# Substitutions in a minibinder against an SRPBCC family protein

The target is an SRPBCC family protein from Actinomycetota. Its binding site consists mainly of a helix and neighbouring loops, where hydrophobic side chains lie among lysines and arginines.

Target sequence: MSNAVHDSILVAAALEEVFDVVTDLERYPEWQDEIKAVEVLETDEGQRPLRAWFRIDARLFQTTYTLAYEYHDDDGERVMSWDLVEGDKVSELDGSYRLAERDPGSTEVTYELTVTPRVKLPGLVRRQAARRIVDGALKGVKQRAEAS

Starting sequence of the 94-residue binder: NNKLKEIAEQQLEQLEIFFSIIMDMVEYNLENGEDYNRYFLRDFEDDDDEDEADFLFFRLFAGADGDELIKLKRILYETYFSYKKYLEDFIKKL

Modelled complex:
């Protein structure tokens, strides 16, 4: 059973504006409620994050993890992807944002996420955790990018 | 005893994560109604016989109205705190 989930949302903003939102990791606590702290540990020459640490406060627990980021273009679409470096409660937290221009000023954002908790949980519960992350992130990106 | 303590501590962590997610599910349904159930069902229909317990648990939430969800929320909180106390007391004895 895969814990992978994905979804897409249409954002009324240009691709570059959306890309700026998703790459501005230090601002994530402003629009993803459960993210309480972010520390960018390493950047590339263009100041895009390559490695970052996160602290998450969920309803009944706290967790931290470090992600490593890669950037590439895929047939005219921009992709920011990440892999888990280490995490206290997860053994896998890999994913990506894929940005595709649909019209001038309109970008489709596809978020893909694979979550594997270190503790055993029922599959439905694991998928729900990932689904909540994906839904919250996509809605947050849309709201943030469109509030120019 | 060290093995038992480790198992109990793992169960406590599982309890915290599990109930955190389930309480979020119930609260989202209370705030948003059927949109959450439809959204939730989208991913459930992938086959996996290992998830039969998940299917039965999901049936507790499917079709529940607001009064039923409020009652379920109360039961979940009471269950969480009772089980948490049991595990914490058990760990202290080890």
């Amino acid at each position: 059973m895969s814990n992978a989930v994905h979804d897409s949302i249409l954002v009324a903003a240009a691709l570059e504006e959306v890309f700026d939102v998703v790459t501005d990791l230090e601002r994530y606590p402003e629009w993803q409620d459960e993210i309480k702290a972010v520390e960018v540990l390493e950047t590339d020459e263009g100041q895009r994050p390559l490695r970052a640490w996160f602290r998450i406060d969920a309803r009944l627990f706290q967790t931290t993890y470090t992600l490593a980021y890669e950037y590439h273009d895929d047939d005219g679409e921009r992709v920011m992807s990440w892999d888990l470096v280490e995490g206290d409660k997860v053994s896998e937290l890999d994913g990506s944002y894929r940005l595709a221009e649909r019209d001038p000023g309109s970008t489709e954002v596809t978020y893909e996420l694979t979550v594997t908790p270190r503790v055993k949980l029922p599959g439905l519960v694991r998928r729900q955790a990932a689904r909540r992350i994906v839904d919250g992130a996509l809605k947050g990106v849309k709201q943030r990018a469109e509030a120019s | 005893n060290n093995k038992l303590k480790e198992i109990a501590e793992q169960q406590l962590e599982q309890l915290e994560i599990f109930f955190s997610i389930i309480m979020d599910m119930v609260e989202y349904n209370l705030e948003n109604g059927e949109d959450y159930n439809r959204y939730f069902l989208r991913d459930f229909e992938d086959d996996d016989d290992e998830d039969e317990a998940d299917f039965l648990f999901f049936r507790l939430f499917a079709g529940a109205d607001g009064d039923e969800l409020i009652k379920l929320k109360r039961i979940l909180y009471e269950t969480y705190f009772s089980y948490k106390k049991y595990l914490e007391d058990f760990i202290k004895k080890l």

All structures and binding effects described here are computed predictions, not laboratory measurements.

In the starting design, binder helix 1 runs across target L60, F61, L121 and V125. Helix 2 meets target Q128 and R131, helix 3 reaches target P122 to L124, and helix 4 sits beside target R59 and L60. Each variant is made from and compared with the parent, the best design at that point. Residues belong to the binder unless marked as the target's.

## Y39V and R42N

Together, Y39V and R42N in helix 2 leave predicted binding about the same. Y39 lies against target R131 and hydrogen-bonds to its backbone, while R42 forms a salt bridge with target D7. Neither replacement holds a steady contact. Removing the positive charge of R42 from beside target R131 may offset these losses. The parent is kept.

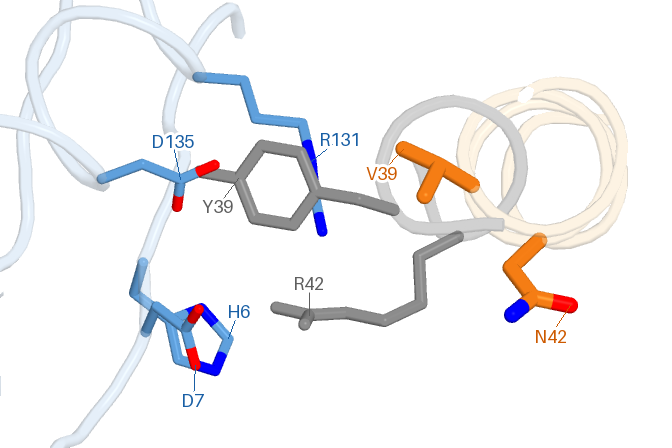
Y39V and R42N, with old side chains in gray, new ones in orange, and target H6, D7, R131 and D135 in blue. Dashes in these pictures mark polar contacts in a single prediction; the text goes by what most predictions agree on, which may be fewer bonds.

## E16D, D51I and Y80H

The combination of E16D, D51I and Y80H is predicted to impair binding severely. In the parent, E16 grazes target L60 and F61, loop residue D51 has no steady contact, and Y80 rests against target L60. The variant cannot be placed reliably on the target, so its contacts offer no explanation. It is discarded.

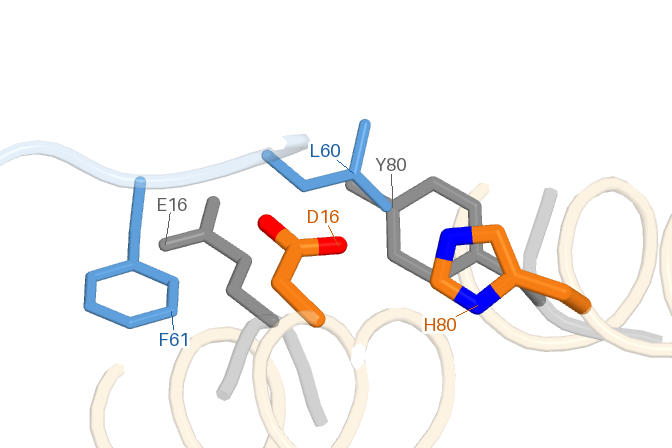
E16D and Y80H beside target L60 and F61.

## E13M and D54S

With E13M and D54S, the design is predicted to bind better. In helix 1, M13 trades a salt bridge with target K89 for packing against that lysine and still touches target V119, a plausible setting for a flexible nonpolar chain. In helix 3, S54 stays against target L124 but lacks the aspartate's hydrogen bonds to the target backbone in this model. E16 now pairs with target K89, and E50 bonds to the backbone of target L124. Either substitution could account for the gain, and both are carried forward.

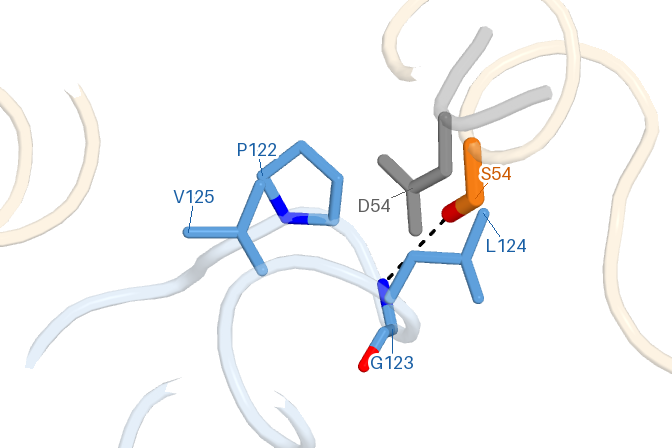
D54S with target P122, G123, L124 and V125.

## F18L, E50G and Y80L

A large predicted loss follows F18L, E50G and Y80L. In the parent, F18 covers target L121 and V125, loop residue E50 engages target L124 and R127, and Y80 meets target L60. Giving up aromatic surface and a salt bridge may be too costly, although the variant yields no dependable arrangement in which to check this. The parent stands.

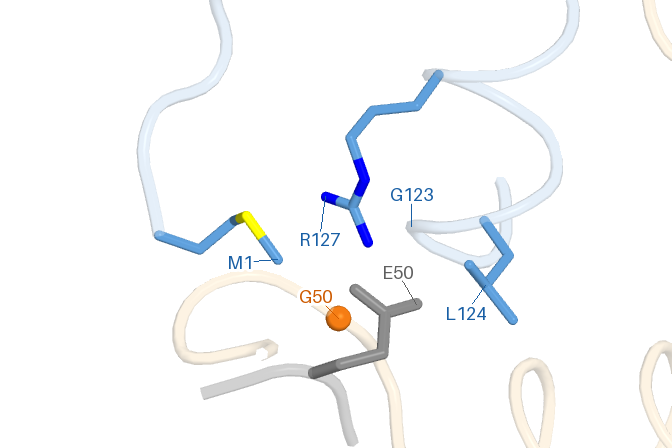
E50G overlaid on the parent's pose, with target M1, G123, L124 and R127.

## D49E and F57I

D49E and F57I are predicted to improve binding. Loop position 49 has little contact in either form. In helix 3, however, I57 reaches target P122 and L124, whereas F57 has no steady partner. The branched aliphatic chain probably fits this hydrophobic patch better, though it is not tested alone. Elsewhere, E45 gains contact with target R127 and E50 leaves target L124. This variant becomes the parent.

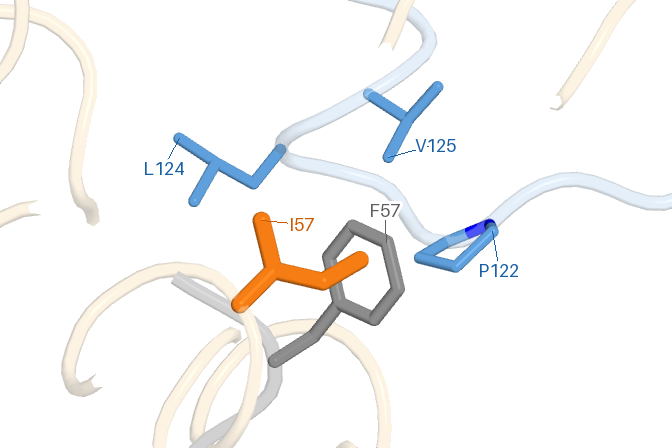
F57I near target P122, L124 and V125.

## D24S and D47V

The variant carrying D24S and D47V is a much poorer predicted binder and is set aside. D24 in helix 1 forms salt bridges with target R59 and R132, whereas serine offers only hydrogen bonding to the latter. Loop residue V47 gains contact with target L124, but M23 loses target R59 and L60. Both substitutions remove negative charge near a basic site, and their effects cannot be separated.

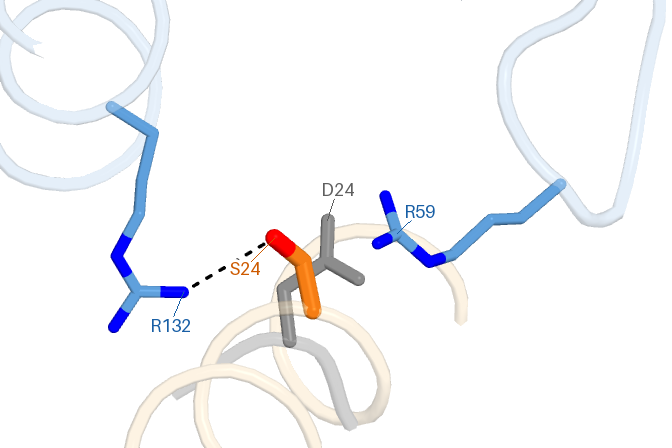
D24S with target R59 and R132.

## I22L, D24H and F40L

Predicted binding is essentially unchanged by I22L, D24H and F40L, so the parent remains. Position 22 is peripheral, and L40 preserves the contacts with target L124 and Q128. H24 lies against target R132 without the aspartate's salt bridges, while E27 pairs with target R59. The bridges from D24 therefore appear dispensable, at least in this combination.

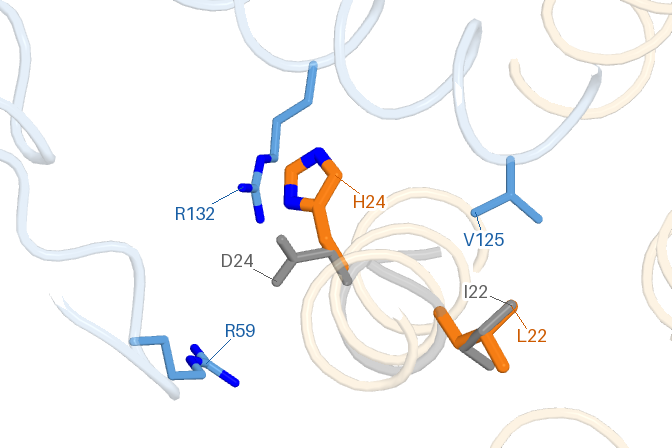
D24H and I22L with target R59, V125 and R132.

## F40Y and R42Q

F40Y with R42Q gives neither a clear predicted gain nor a loss. Y40 keeps contact with target Q128 but not target L124. Q42 gives up the salt bridge to target D7 and also removes the like charge beside target R131. As with R42N, these effects may cancel. Neither substitution is retained.

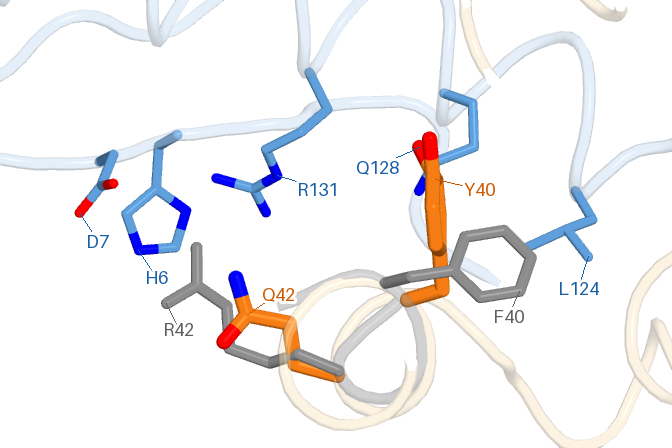
R42Q and F40Y among target H6, D7, L124, Q128 and R131.

## I21V, D46L and L56K

I21V, D46L and L56K produce a predicted gain, and all three enter the parent. The smaller V21 in helix 1 still meets target V125 and A129 and adds target Q128. Positions 46 and 56 have no steady target contact before or after. M25 and S54 gain packing against target L124, and D51 against target P122. Valine may let the surfaces settle closer, but indirect effects of the other substitutions remain possible.

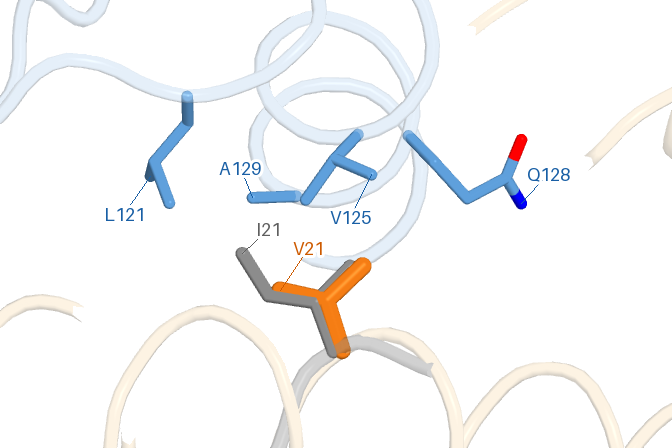
I21V with target L121, V125, Q128 and A129.

## Q14A and D47V

Combining Q14A and D47V is predicted to impair binding strongly. A14 in helix 1 still touches target V119, but its methyl group cannot reproduce the glutamine's hydrogen bond to the backbone of target K120. V47 has no steady partner, and D51 and A53 lose target P122. The missing bond is a plausible cause, although D47V also appears in an earlier predicted loss. The parent is unchanged.

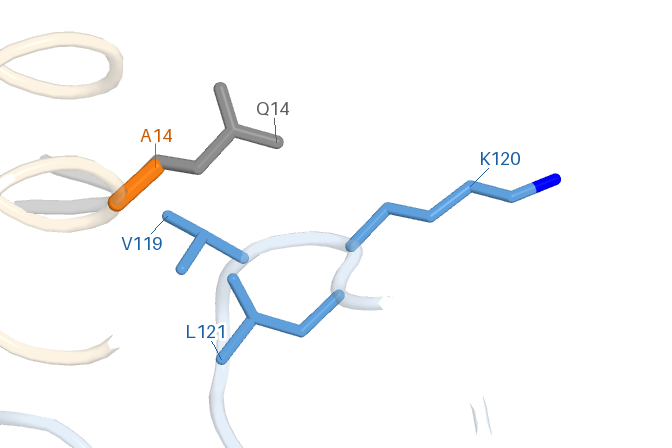
Q14A beside target V119, K120 and L121.

## M23Y, F44L and Y80F

The design with M23Y, F44L and Y80F is predicted to bind far worse and is dropped. Each position keeps its partners: Y23 meets target R59 and L60, L44 meets target L124, and F80 meets target L60. However, F18 loses target L121 and P122, and S20 loses its hydrogen bond to the backbone of target L60, suggesting that helix 1 sits differently.

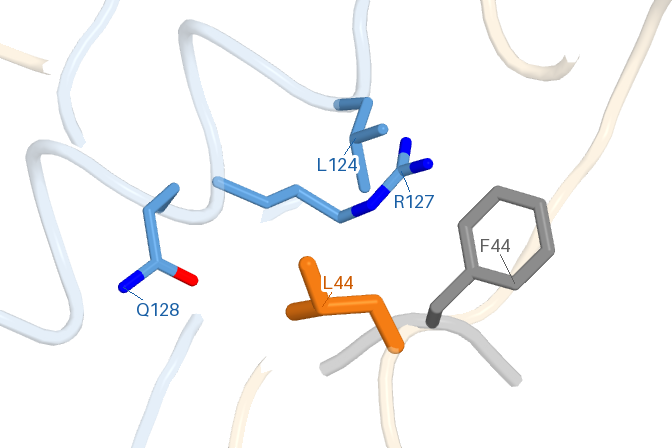
F44L near target L124, R127 and Q128.

## I17L and Y80D

I17L and Y80D bring a large predicted loss. L17 in helix 1 retains target F61 and L121 but loses target K89. D80 still touches target L60, placing a charge against a hydrophobic side chain, which is probably unfavorable. S20 also loses its packing and hydrogen bond with that leucine. Neither substitution is kept.

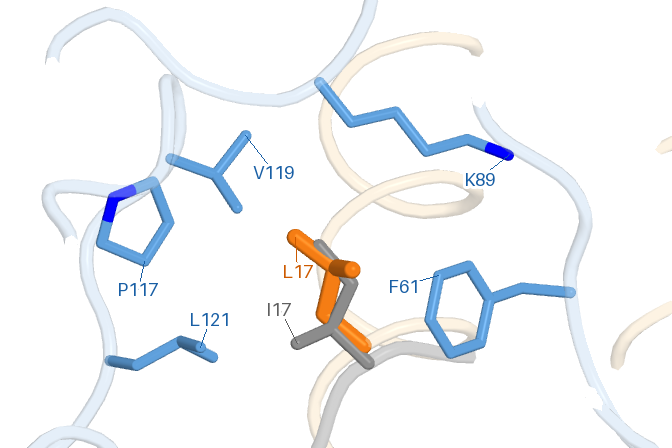
I17L among target F61, K89, P117, V119 and L121.

## M23Y and Y80F

The pair M23Y and Y80F makes a far poorer predicted binder, so the earlier loss does not require F44L. Both rings contact target L60, and Y23 also meets target R59, yet F18 again loses target L121 and P122. A bulkier residue at 23 or the missing hydroxyl at 80 could be responsible. The parent is retained.

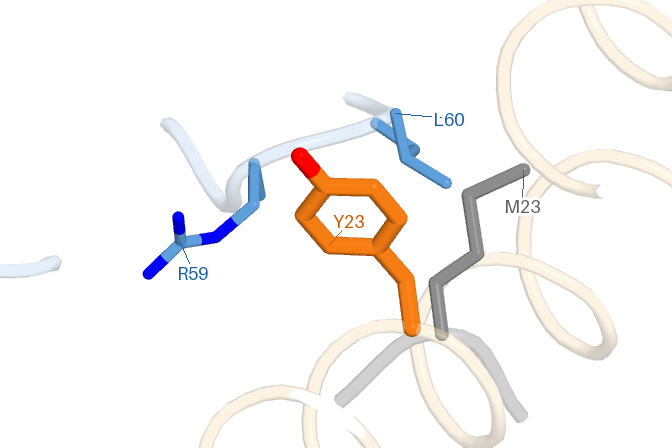
M23Y beside target R59 and L60.

## Y77E and Y80F

Y77E and Y80F, both in helix 4, are predicted to impair binding greatly. Y77 hydrogen-bonds to target R59, whereas the shorter E77 makes no steady contact despite its complementary charge. F80 stays against target L60. The lost bond may matter, but Y80F is shared with other predicted losses. The variant is not adopted.

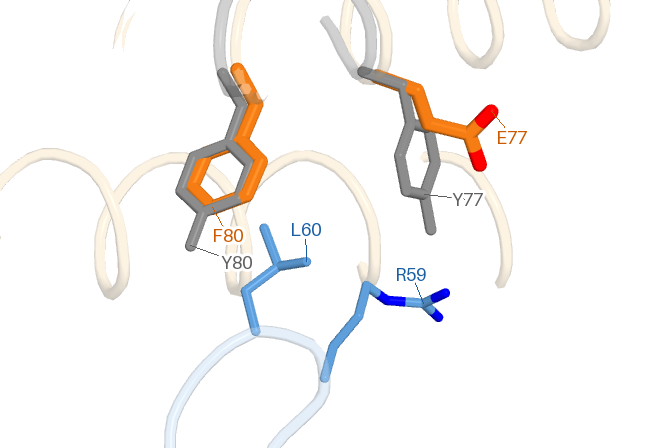
Y80F and Y77E with target R59 and L60.

## D24S and Y80F

With D24S and Y80F, the design is predicted to bind much worse, and the parent stays. S24 touches target R132 without the aspartate's salt bridges. F80 keeps target L60, while the hydrogen bond from S20 moves from the backbone of target L60 to that of target A58. Each substitution has already accompanied a large predicted loss, so neither can be singled out.

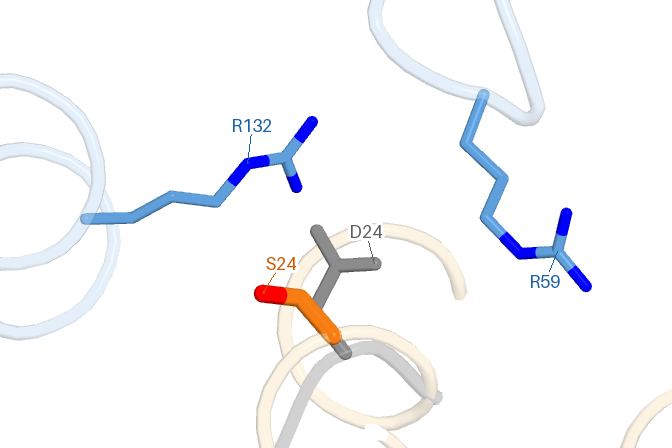
D24S near target R59 and R132.

## Q10E and F40I

A large predicted loss accompanies Q10E and F40I. E10 in helix 1 makes firmer contact with target V119 than the glutamine does. I40 only brushes target L124 and Q128, whereas F40 rests against that leucine, which M25 also loses. Isoleucine's branching near the backbone may fit poorly here, though the new charge at 10 could contribute. Both substitutions are discarded.

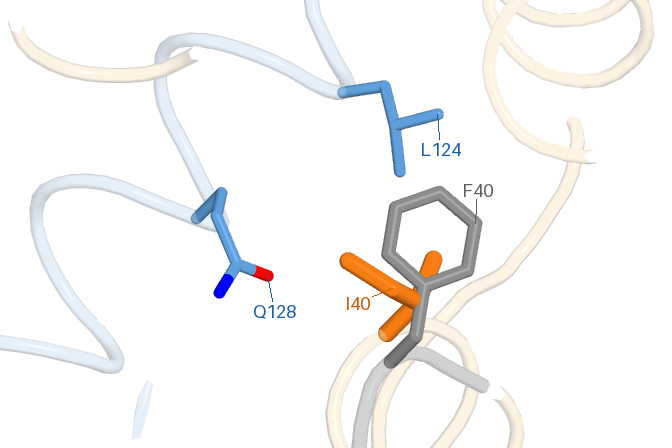
F40I with target L124 and Q128.

## M23Y, F40L and F81Y

M23Y, F40L and F81Y yield a much poorer predicted binder, which does not replace the parent. Y23 keeps target R59 and L60, L40 loses target L124, and Y81 makes only marginal contact with target L60. D51 and A53 also lose target P122. Because F40L is tolerated in an earlier variant, the recurring M23Y is a plausible cause, although the parent differs between those comparisons.

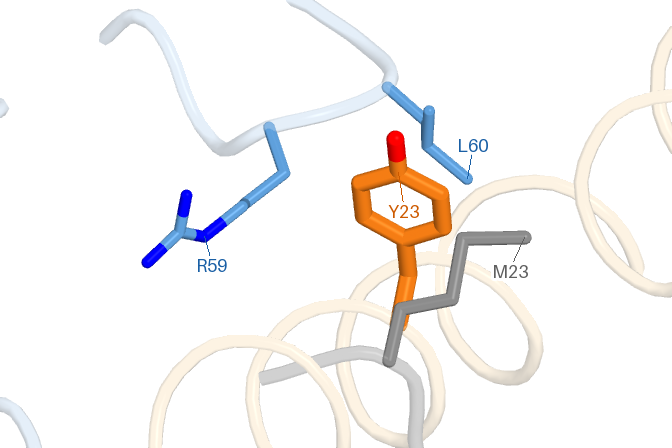
M23Y alongside target R59 and L60.

## The final design

The best design overall carries E13M, I21V, D46L, D49E, D54S, L56K and F57I. It is predicted to bind far better than the starting design, and its interface is modelled with confidence.

Final sequence: NNKLKEIAEQQLMQLEIFFSVIMDMVEYNLENGEDYNRYFLRDFELDDEEDEASFKIFRLFAGADGDELIKLKRILYETYFSYKKYLEDFIKKL

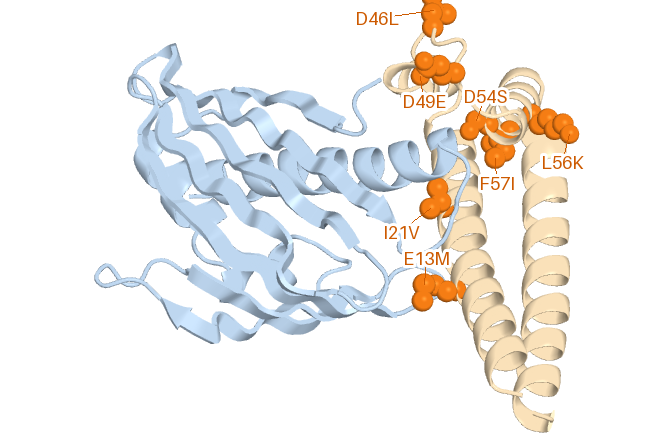
The final complex, with the target in pale blue, the binder in pale orange and side chains that differ from the start as orange spheres.

## What the predictions favor

The predictions favor a largely nonpolar face on helix 1: M13 against target K89 and V119, I17 and F18 around target L121, and a compact V21 against target V125 and A129. Target P122 and L124 form a patch covered by hydrophobic M25, F40, F44, I57 and F58. Neutral polar side chains suit the exposed target backbone, with Q14 bonding to target K120, S20 to target L60 and, in the final model, S54 to target G123 and L124.

Acidic residues complement the basic rim, where D24 pairs with target R59 and R132, D43 with target R131, and E50 with target R127. Not every salt bridge appears necessary, since variants with histidine at 24 or a neutral amide at 42 hold their predicted binding.

Around target R59 and L60, the predictions favor keeping flexible M23 and the tyrosines Y77 and Y80. Every variant that replaces Y80, even with phenylalanine, shows a large predicted loss, as does every variant containing M23Y, D24S or D47V. None of these substitutions is tested alone, but their recurrence makes them the clearest changes to avoid.